# Editing a nanobody against an HTH marR-type protein

The target was an HTH marR-type domain-containing protein from Actinomycetes.

Target sequence: MAVPTVRDVDPLALERQVCFALVTTNRAVLAVYRPLLEPLGLTHPQYLVMLALWDHRKAADADQFPLSVKQIATALQIDSATLSPMLKRLEAQGLITRAKNPADERTTDVMLTQRGIALRERALEIPPAVVERLGVELAELENLHRVLNRINAAAVTAGALQS

Starting nanobody, numbered sequentially along the chain: QVQLQESGGGLVQPGGSLRLSCTASESFSNINTMGWYRQISGKERELVARIRIEDSRTDYSDSVKGRFTITRDNTKNTVYLQMNSLKRGDTAVYYCNARVIEILKFTNIWGQGTQVTVSS

Predicted structure:
Amino acid sequence: MAVPTVRDVDPLALERQVCFALVTTNRAVLAVYRPLLEPLGLTHPQYLVMLALWDHRKAADADQFPLSVKQIATALQIDSATLSPMLKRLEAQGLITRAKNPADERTTDVMLTQRGIALRERALEIPPAVVERLGVELAELENLHRVLNRINAAAVTAGALQS
Amino acid sequence: QVQLQESGGGLVQPGGSLRLSCTASESFSNINTMGWYRQISGKERELVARIRIEDSRTDYSDSVKGRFTITRDNTKNTVYLQMNSLKRGDTAVYYCNARVIEILKFTNIWGQGTQVTVSS
């Protein structure tokens, strides 16, 4: 907790803006991911969809209820309209299937194929390769992750990202 | 963030019935599934019944099919487990579970546990 130093710091200076740092860091980090994801046939947004599906599958009872499109969108903090073309591409690649729930046609279930399940093995190489390329200590990345999660949660609590 | 309040356990004779309830502190919009697991003394926790909130699809372990029914009440953020034809082997601590969709992950939330004892 720090006392503001009003007279020494311009509050609008671009180099001090957290929002600018978030935007530029995101662009730079995604550029590190791109060559690692290309051999898997994935863009970074598609990789996030696969991560959500793989996480769901690893849960003790996750394979009994598939995730719906709405649930994936919620987990990734995007709307369904943004998610739909990602799912179409992943389905075309044979990594997922989509099926409407016959009991509720507004619900579309998303399931991993055997190829989608198997792709996880190759994806295990990506996180350590990214860490190696960044050259930042793992503890520092873990701390950044905690801070980012706290800020994201605070923004949602303040009413951001209502869908 | 989501907290679960359980109630409804107790002592019952074989062949009897009990109804468990579990109320979530937040609306169902953030919850993927709710249900119950049980822990029989000396054994690992096992699935009893669960319901997917979005469309009310249910799943039951083989040992309780036809005897237990899980239902929900969206207006109260509550799910119920109706346990009929109870057997001595149903004696266990029953834990409410919710799988919550959180930012960037899925999280399991557990209730405090409710004792159900079936004995004559």

All structures and binding effects here were computed rather than measured, and they may be mistaken.

## 1. K105S

The first candidate carried K105S in CDR3, and it ranked worse than the starting nanobody, which remained the template, the best design so far. Lys105 had made no steady contact with the target, yet with serine there the nanobody could not be placed reliably. The contacts did not explain this loss.

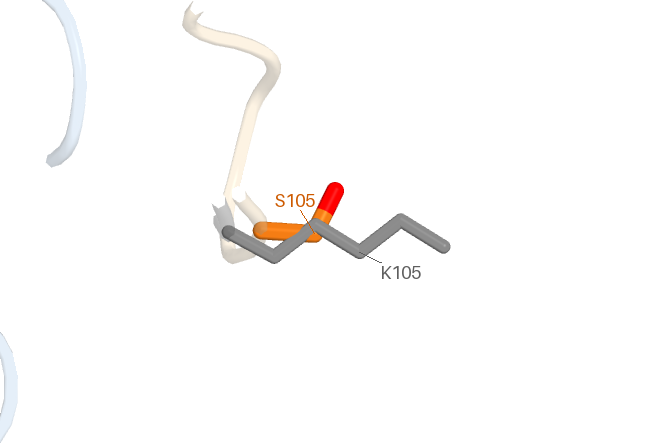
K105S, with the old side chain gray and the new one orange; target residues, blue in close-ups, are too distant to be drawn here. Here and below, any dashes link polar atoms that lie close in one sampled model; the discussion ignores those that don't recur across predictions.

## 2. R57Y/R99T

Replacing arginines in CDR2 and CDR3 with R57Y/R99T was expected to reduce affinity greatly. Arg57 had rested against target Phe65 and formed a salt bridge with target Asp109, while Arg99 had hydrogen-bonded to target His56. The candidate had no dependable binding arrangement. Losing the salt bridge was a plausible cause, but the effects of the two edits could not be separated.

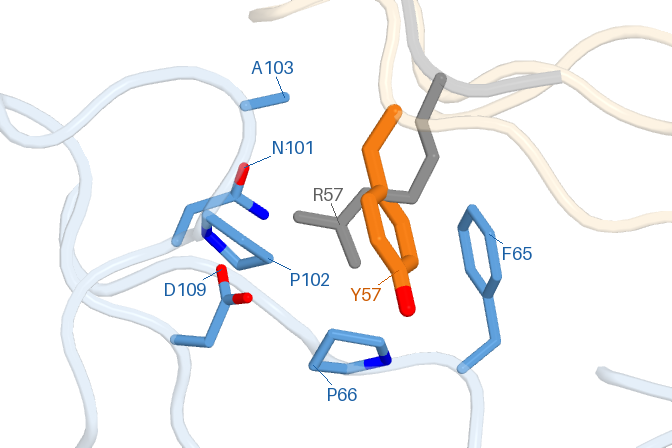
R57Y beside target Phe65, Pro66, Asn101 and Asp109.

## 3. I101P

With I101P in CDR3, the nanobody was predicted to bind far worse. Ile101 had lain against Gln71, Thr74 and Ala75 on a target helix, and the proline variant found no clear position on the target. Proline has less reach, lacks a backbone NH and restricts the chain, so it may have both removed packing and bent the loop.

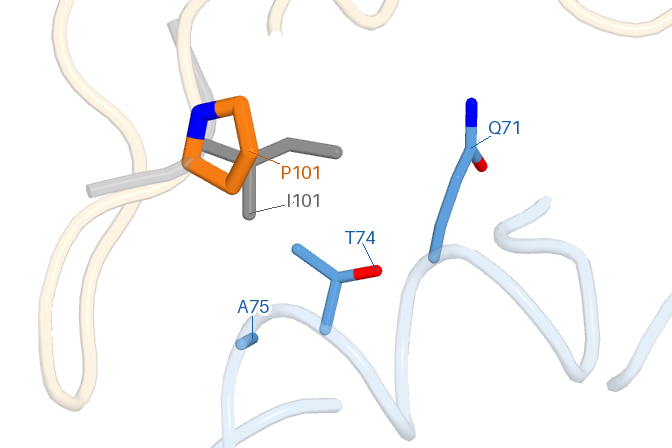
I101P next to target Gln71, Thr74 and Ala75.

## 4. T58I

The CDR2 edit T58I left the ranking about the same and was not kept. Threonine and isoleucine alike only grazed target Phe65. A greasier side chain probably had little to offer where there was so little target surface to cover.

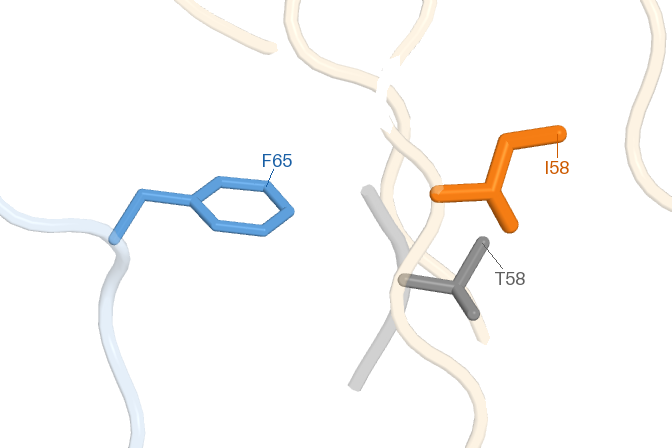
T58I near target Phe65.

## 5. R50K

R50K, also in CDR2, made no appreciable difference to predicted binding, so the template kept its arginine. Arg50 had formed a salt bridge with target Asp61 and leaned on target Gln64 and Phe65. Lysine preserved the bridge and the Phe65 contact, suggesting that either long, positive side chain could serve here.

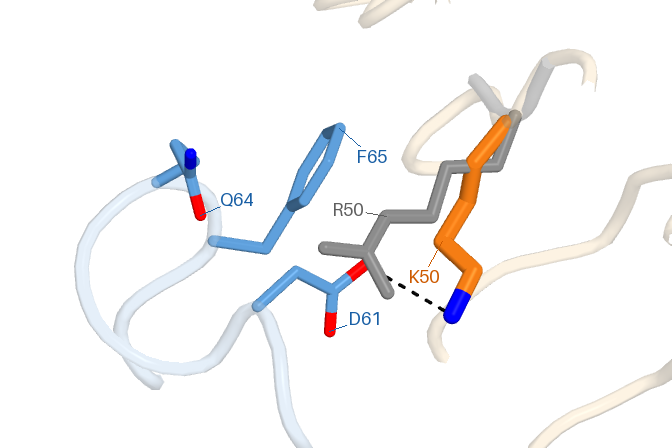
R50K with target Asp61, Gln64 and Phe65.

## 6. R52E

A charge reversal in CDR2, R52E, was predicted to destabilize the complex severely. On the target, Arg52 had touched Phe65, hydrogen-bonded to the Pro66 backbone and paired with Asp109. No trustworthy placement emerged for the variant. Glutamate cannot donate a hydrogen bond to a backbone carbonyl, and its negative charge would likely have repelled Asp109.

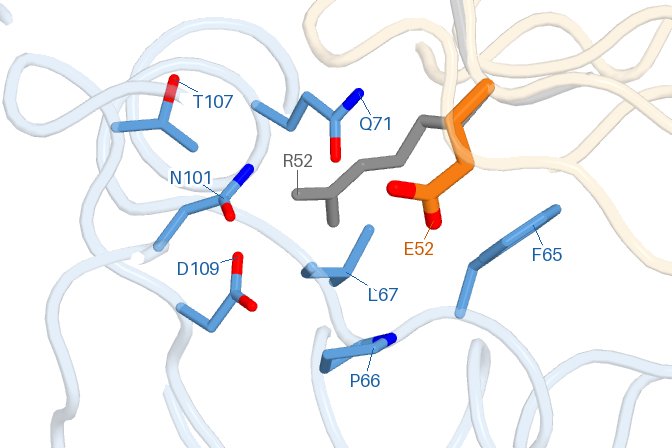
R52E laid onto the earlier design's pose, among target Phe65, Pro66, Gln71 and Asp109.

## 7. R57L

The candidate with R57L in CDR2 ranked worse. Its position on the target was uncertain, leaving only the old contacts to reason from. Leucine could in principle cover target Phe65 as Arg57 had, but it could not pair with target Asp109. The arginine's charged tip therefore seemed to contribute something that leucine could not replace.

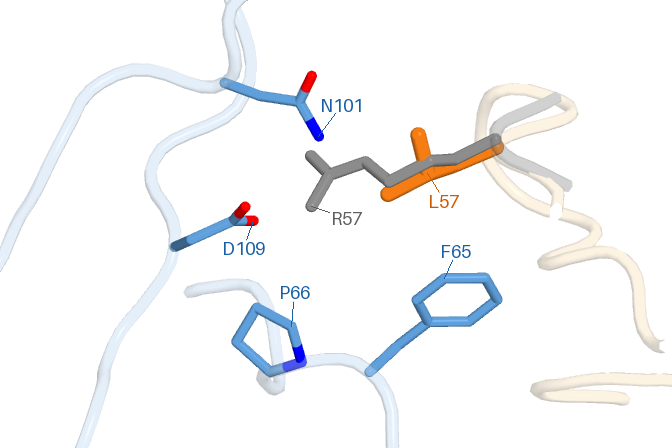
R57L alongside target Phe65, Pro66, Asn101 and Asp109.

## 8. R99I

R99I in CDR3 was expected to enhance affinity, and this candidate became the template. Arg99 had hydrogen-bonded to target His56, whereas Ile99 nestled against target Ala60 and Gln64. Further along CDR3, Phe106 gained packing against target Ala52 and Asp55, and its backbone bonded to that aspartate.

A compact, nonpolar side chain may have let the loop settle more closely onto this helix, repaying the lost hydrogen bond. Threonine, also compact, had been tried here only together with R57Y, so it offered no clean comparison.

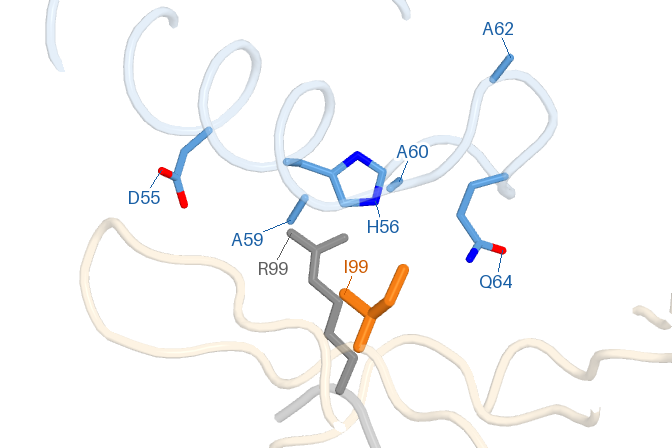
R99I among target Asp55, His56, Ala59, Ala60 and Gln64.

## 9. N32A

The modelled interface improved greatly with N32A in CDR1, and the edit joined R99I in the template. Asn32 had hydrogen-bonded to target Gln71, and Ala32 bonded to the same residue through its backbone.

The changes spread into CDR2, where Arg52 now reached target Gln71 and Arg57 met target Pro66. Arg50 gave up its salt bridge to target Asp61 and its contact with target Gln64, bonding instead to the target's Ala60 backbone. Framework Tyr37 also lost its hydrogen bond to Asp61. The smaller residue apparently allowed the nanobody to sit differently, in a fit worth more than the Asp61 interactions.

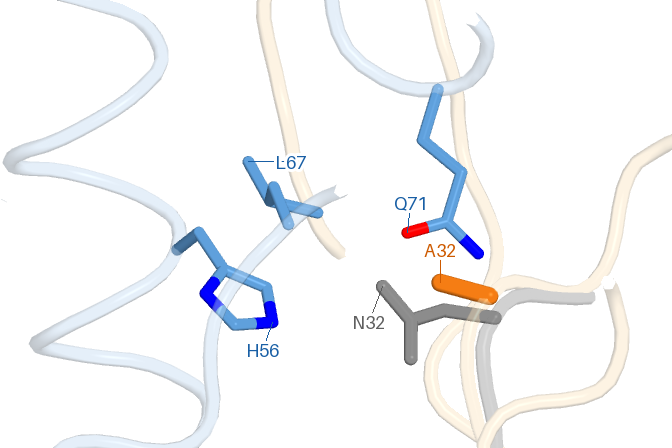
N32A with target His56, Leu67 and Gln71.

## 10. D55G/I103L

D55G/I103L, spanning CDR2 and CDR3, was predicted to bind better, and both edits entered the template. The nanobody's Asp55 had hydrogen-bonded to target Asn101 and pressed against target Asp104 and Thr107, but it had also sat near the like charge of target Asp109. Gly55 only brushed that patch. Its neighbour Glu54 traded a hydrogen bond to target Ser68 for packing against Ser68 and Gln71.

Leu103 lay against target Gln77, just as isoleucine had. Relief of charge repulsion was an attractive explanation, although neither edit was tested alone.

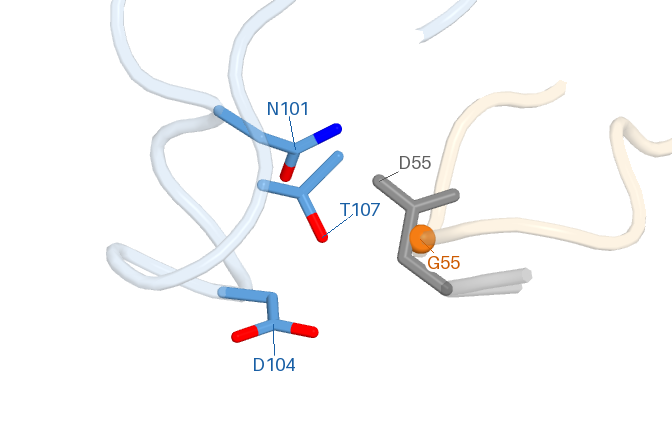
D55G facing target Asn101, Asp104 and Thr107.

## 11. I99R

Restoring the original CDR3 residue with I99R was expected to reduce affinity sharply. In the template, Ile99 sat against target Ala59 and Ala60, and with arginine the complex could no longer be modelled with confidence. Those alanines offered a small nonpolar surface, which probably suited isoleucine better than a long, charged side chain.

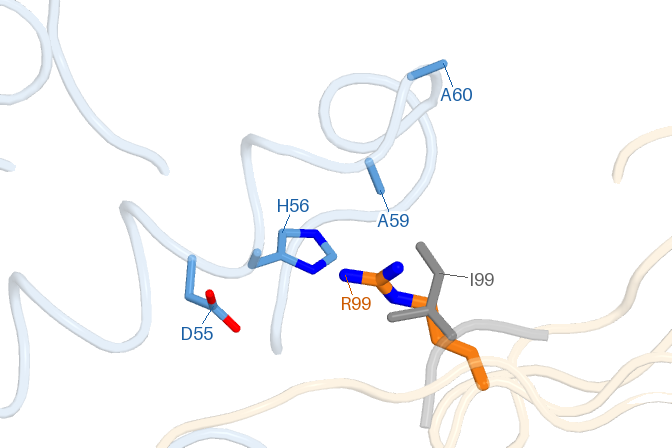
I99R beside target Asp55, His56, Ala59 and Ala60.

## 12. T33Y

With T33Y in CDR1, the modelled interface deteriorated markedly. Thr33 had rested on target Phe65, and tyrosine kept that contact while extending to target His56 and Ala60. The added contacts did not explain the loss. One possibility was that the large ring crowded a region already served by the nanobody's Arg50 and Ile99.

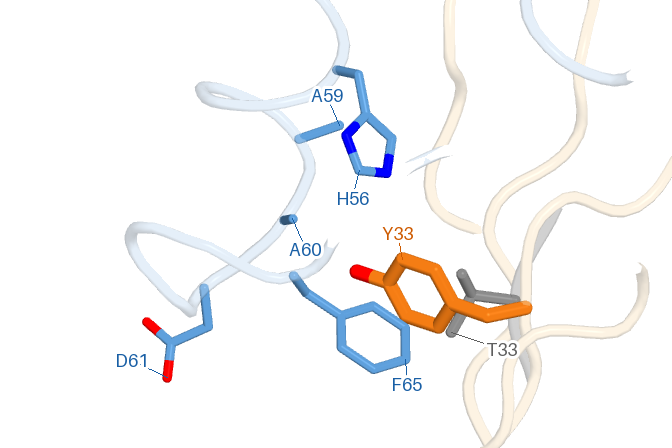
T33Y among target His56, Ala60 and Phe65.

## 13. T33Y/I99R

Combined as T33Y/I99R, the two preceding edits ranked worse than the template, though by less than either had alone. Tyr33 touched target His56 and Phe65. Arg99, in place of isoleucine's alanine contacts, bonded to the target's His56 backbone and formed a salt bridge with target Asp61. Arg50 left the target's Ala60 backbone to pair with target Asp63. These new charge pairs may have softened the damage; the effects of the edits did not simply add.

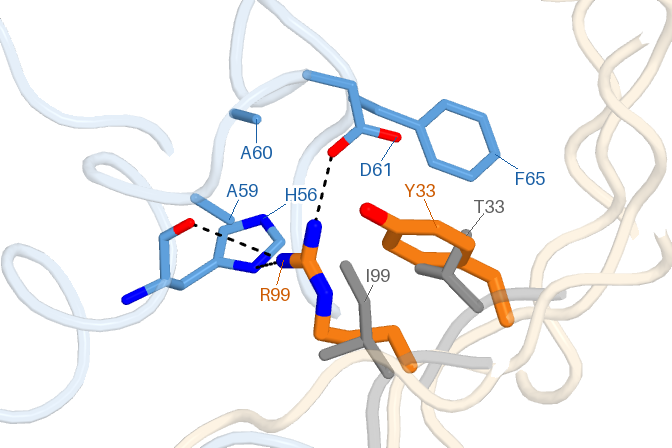
T33Y and I99R with target His56, Ala60, Asp61 and Phe65.

## 14. F106N

F106N in CDR3 was predicted to destabilize the complex greatly. Phe106 had been tucked among target Ala52, Asp55, His56, Leu67 and Ala75, with its backbone hydrogen-bonded to that Asp55. The asparagine variant yielded no reliable binding geometry. A small polar amide presumably could not fill the space where the ring had linked two target helices and the loop between them.

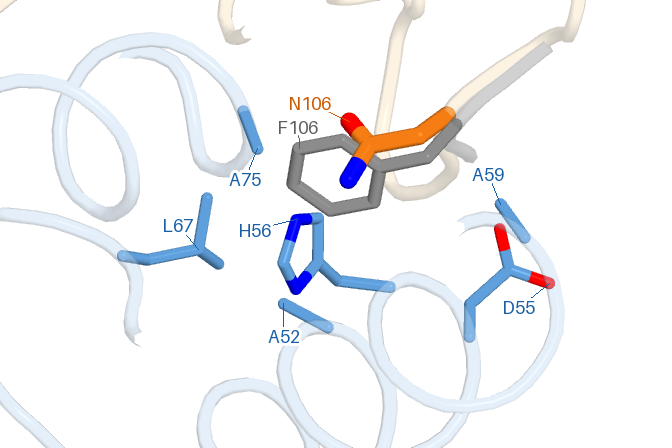
F106N laid onto the earlier design's pose, with target Ala52, Asp55, His56, Leu67 and Ala75.

## 15. R50V

The candidate carrying R50V in CDR2 was predicted to bind much worse. Valine still touched target Phe65 but could not make arginine's hydrogen bond to the target's Ala60 backbone. Packing was also lost between Arg52 and target Gln71, Glu54 and target Ser68, and Arg57 and target Pro66, although Glu54 regained its hydrogen bond to Ser68. Since lysine had been tolerated in an earlier template, this position seemed to need length and a positive, hydrogen-bonding tip.

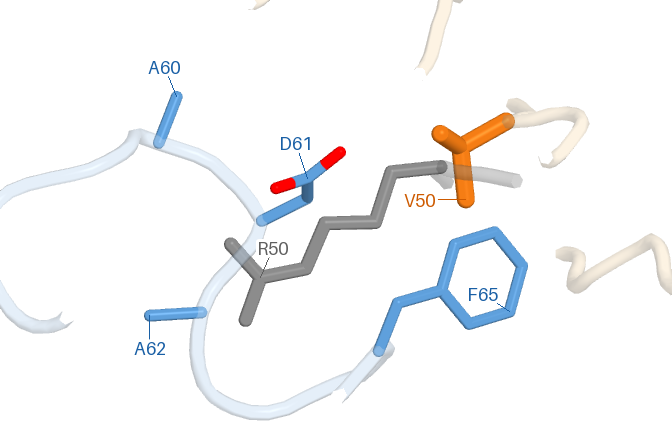
R50V near target Ala60, Asp61, Ala62 and Phe65.

## 16. L103W

Enlarging a CDR3 residue with L103W was expected to reduce affinity. Tryptophan kept leucine's contact with target Gln77 and reached target Leu148, Asn149 and Asn152. Next door, however, the nanobody's Leu104 lost touch with target Leu48. The bulky ring may have gained its new surface by drawing the loop away from a more valuable hydrophobic contact.

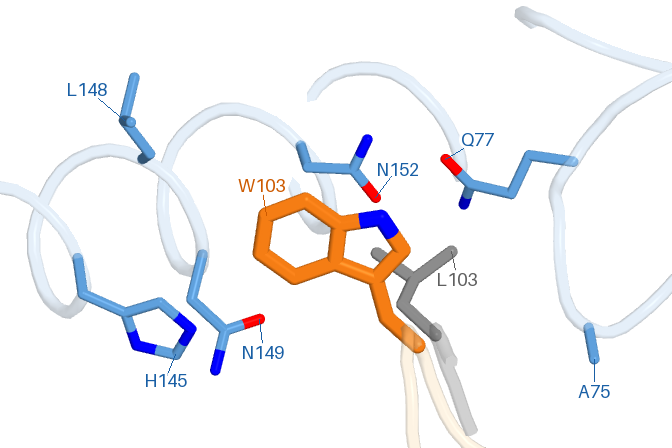
L103W with target Gln77, Leu148, Asn149 and Asn152.

## 17. G55D/I99R

G55D/I99R returned a CDR2 and a CDR3 position to their starting residues, and it ranked far worse. The nanobody's Asp55 again hydrogen-bonded to target Asn101, and Arg99 to target His56. Arg50 recovered its salt bridge with target Asp61, and Glu54 its bond to target Ser68.

In exchange, Ala32 and Arg52 lost their contacts with target Gln71, and Arg50 released the target's Ala60 backbone. The nanobody appeared to have slipped back toward its starting fit, suggesting that the benefit of Ala32 depended on the residues elsewhere in the interface.

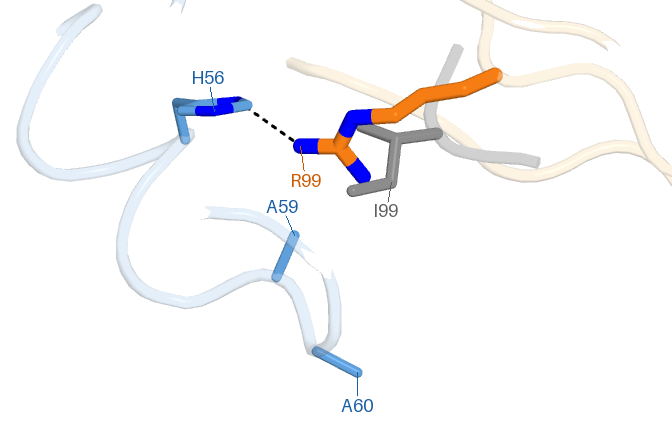
I99R next to target His56, Ala59 and Ala60.

## 18. R57Y/I99R

The modelled interface deteriorated with R57Y/I99R, and the template stood. In CDR2, Tyr57 stayed against target Phe65 and Pro66 but lacked arginine's salt bridge to target Asp109 and its bond to the target's Gln64 backbone. The nanobody's Ser56 gained a backbone hydrogen bond to target Asn101.

In CDR3, Arg99 engaged the target's His56 backbone and Asp61, while Asn108 lost its bond to the target's Ala59 backbone. The setback was smaller than with I99R alone, so tyrosine may have partly compensated in this setting.

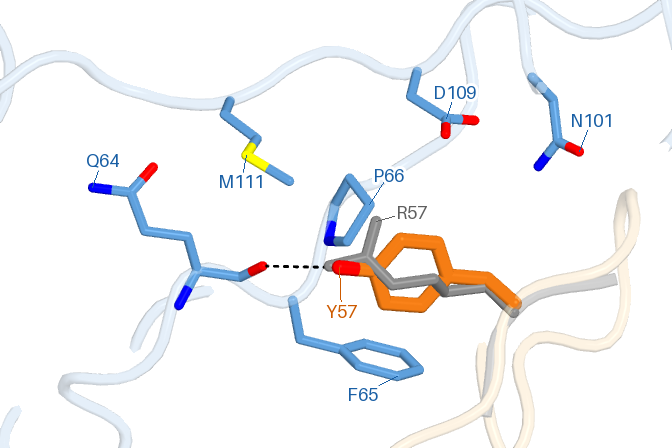
R57Y among target Gln64, Phe65, Pro66, Asn101 and Asp109.

## The final design and what the target wants

The best design overall carried N32A/D55G/R99I/I103L. It ranked far better than the starting nanobody, and its interface was predicted with confidence.

Final sequence: QVQLQESGGGLVQPGGSLRLSCTASESFSNIATMGWYRQISGKERELVARIRIEGSRTDYSDSVKGRFTITRDNTKNTVYLQMNSLKRGDTAVYYCNAIVIELLKFTNIWGQGTQVTVSS

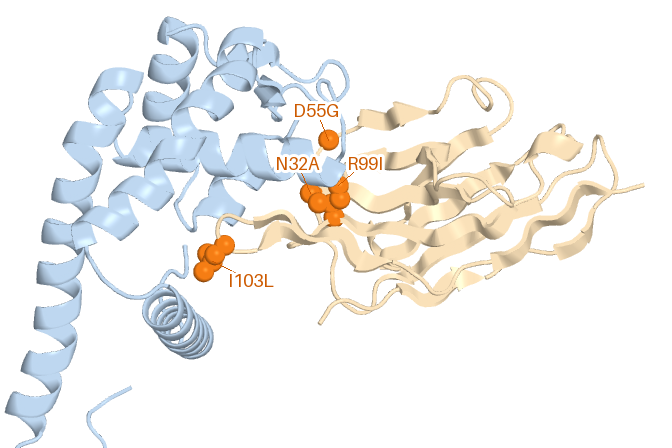
The whole final complex, with the target pale blue, the nanobody pale orange and the side chains that differ from the start as orange spheres.

Around the target's Phe65 loop, the predictions favored long, positive CDR2 side chains. Arg50, Arg52 and Arg57 each lay against that ring and hydrogen-bonded to the target backbone, and the latter two paired with target Asp109. Near that acidic patch, the favored design had glycine at nanobody position 55, though it arrived together with Leu103. In CDR1, the preference was for small residues, Ala32 and Thr33.

Along the target's helices, the predictions favored a hydrophobic CDR3. Ile99 covered target Ala59 and Ala60, Ile101 met target Gln71, Thr74 and Ala75, Leu104 sat in a leucine-rich patch, and the Phe106 ring reached between the helices.

They disfavored a negative charge at nanobody position 52, valine at 50, leucine at 57, arginine at 99, proline at 101, a small polar residue at 106 and large rings at 33 or 103, as well as serine at 105 for reasons that remained unclear. Extra contacts alone did not earn a better ranking, and the gains came with smaller or similarly sized residues that seemed to let the loops fit the target together.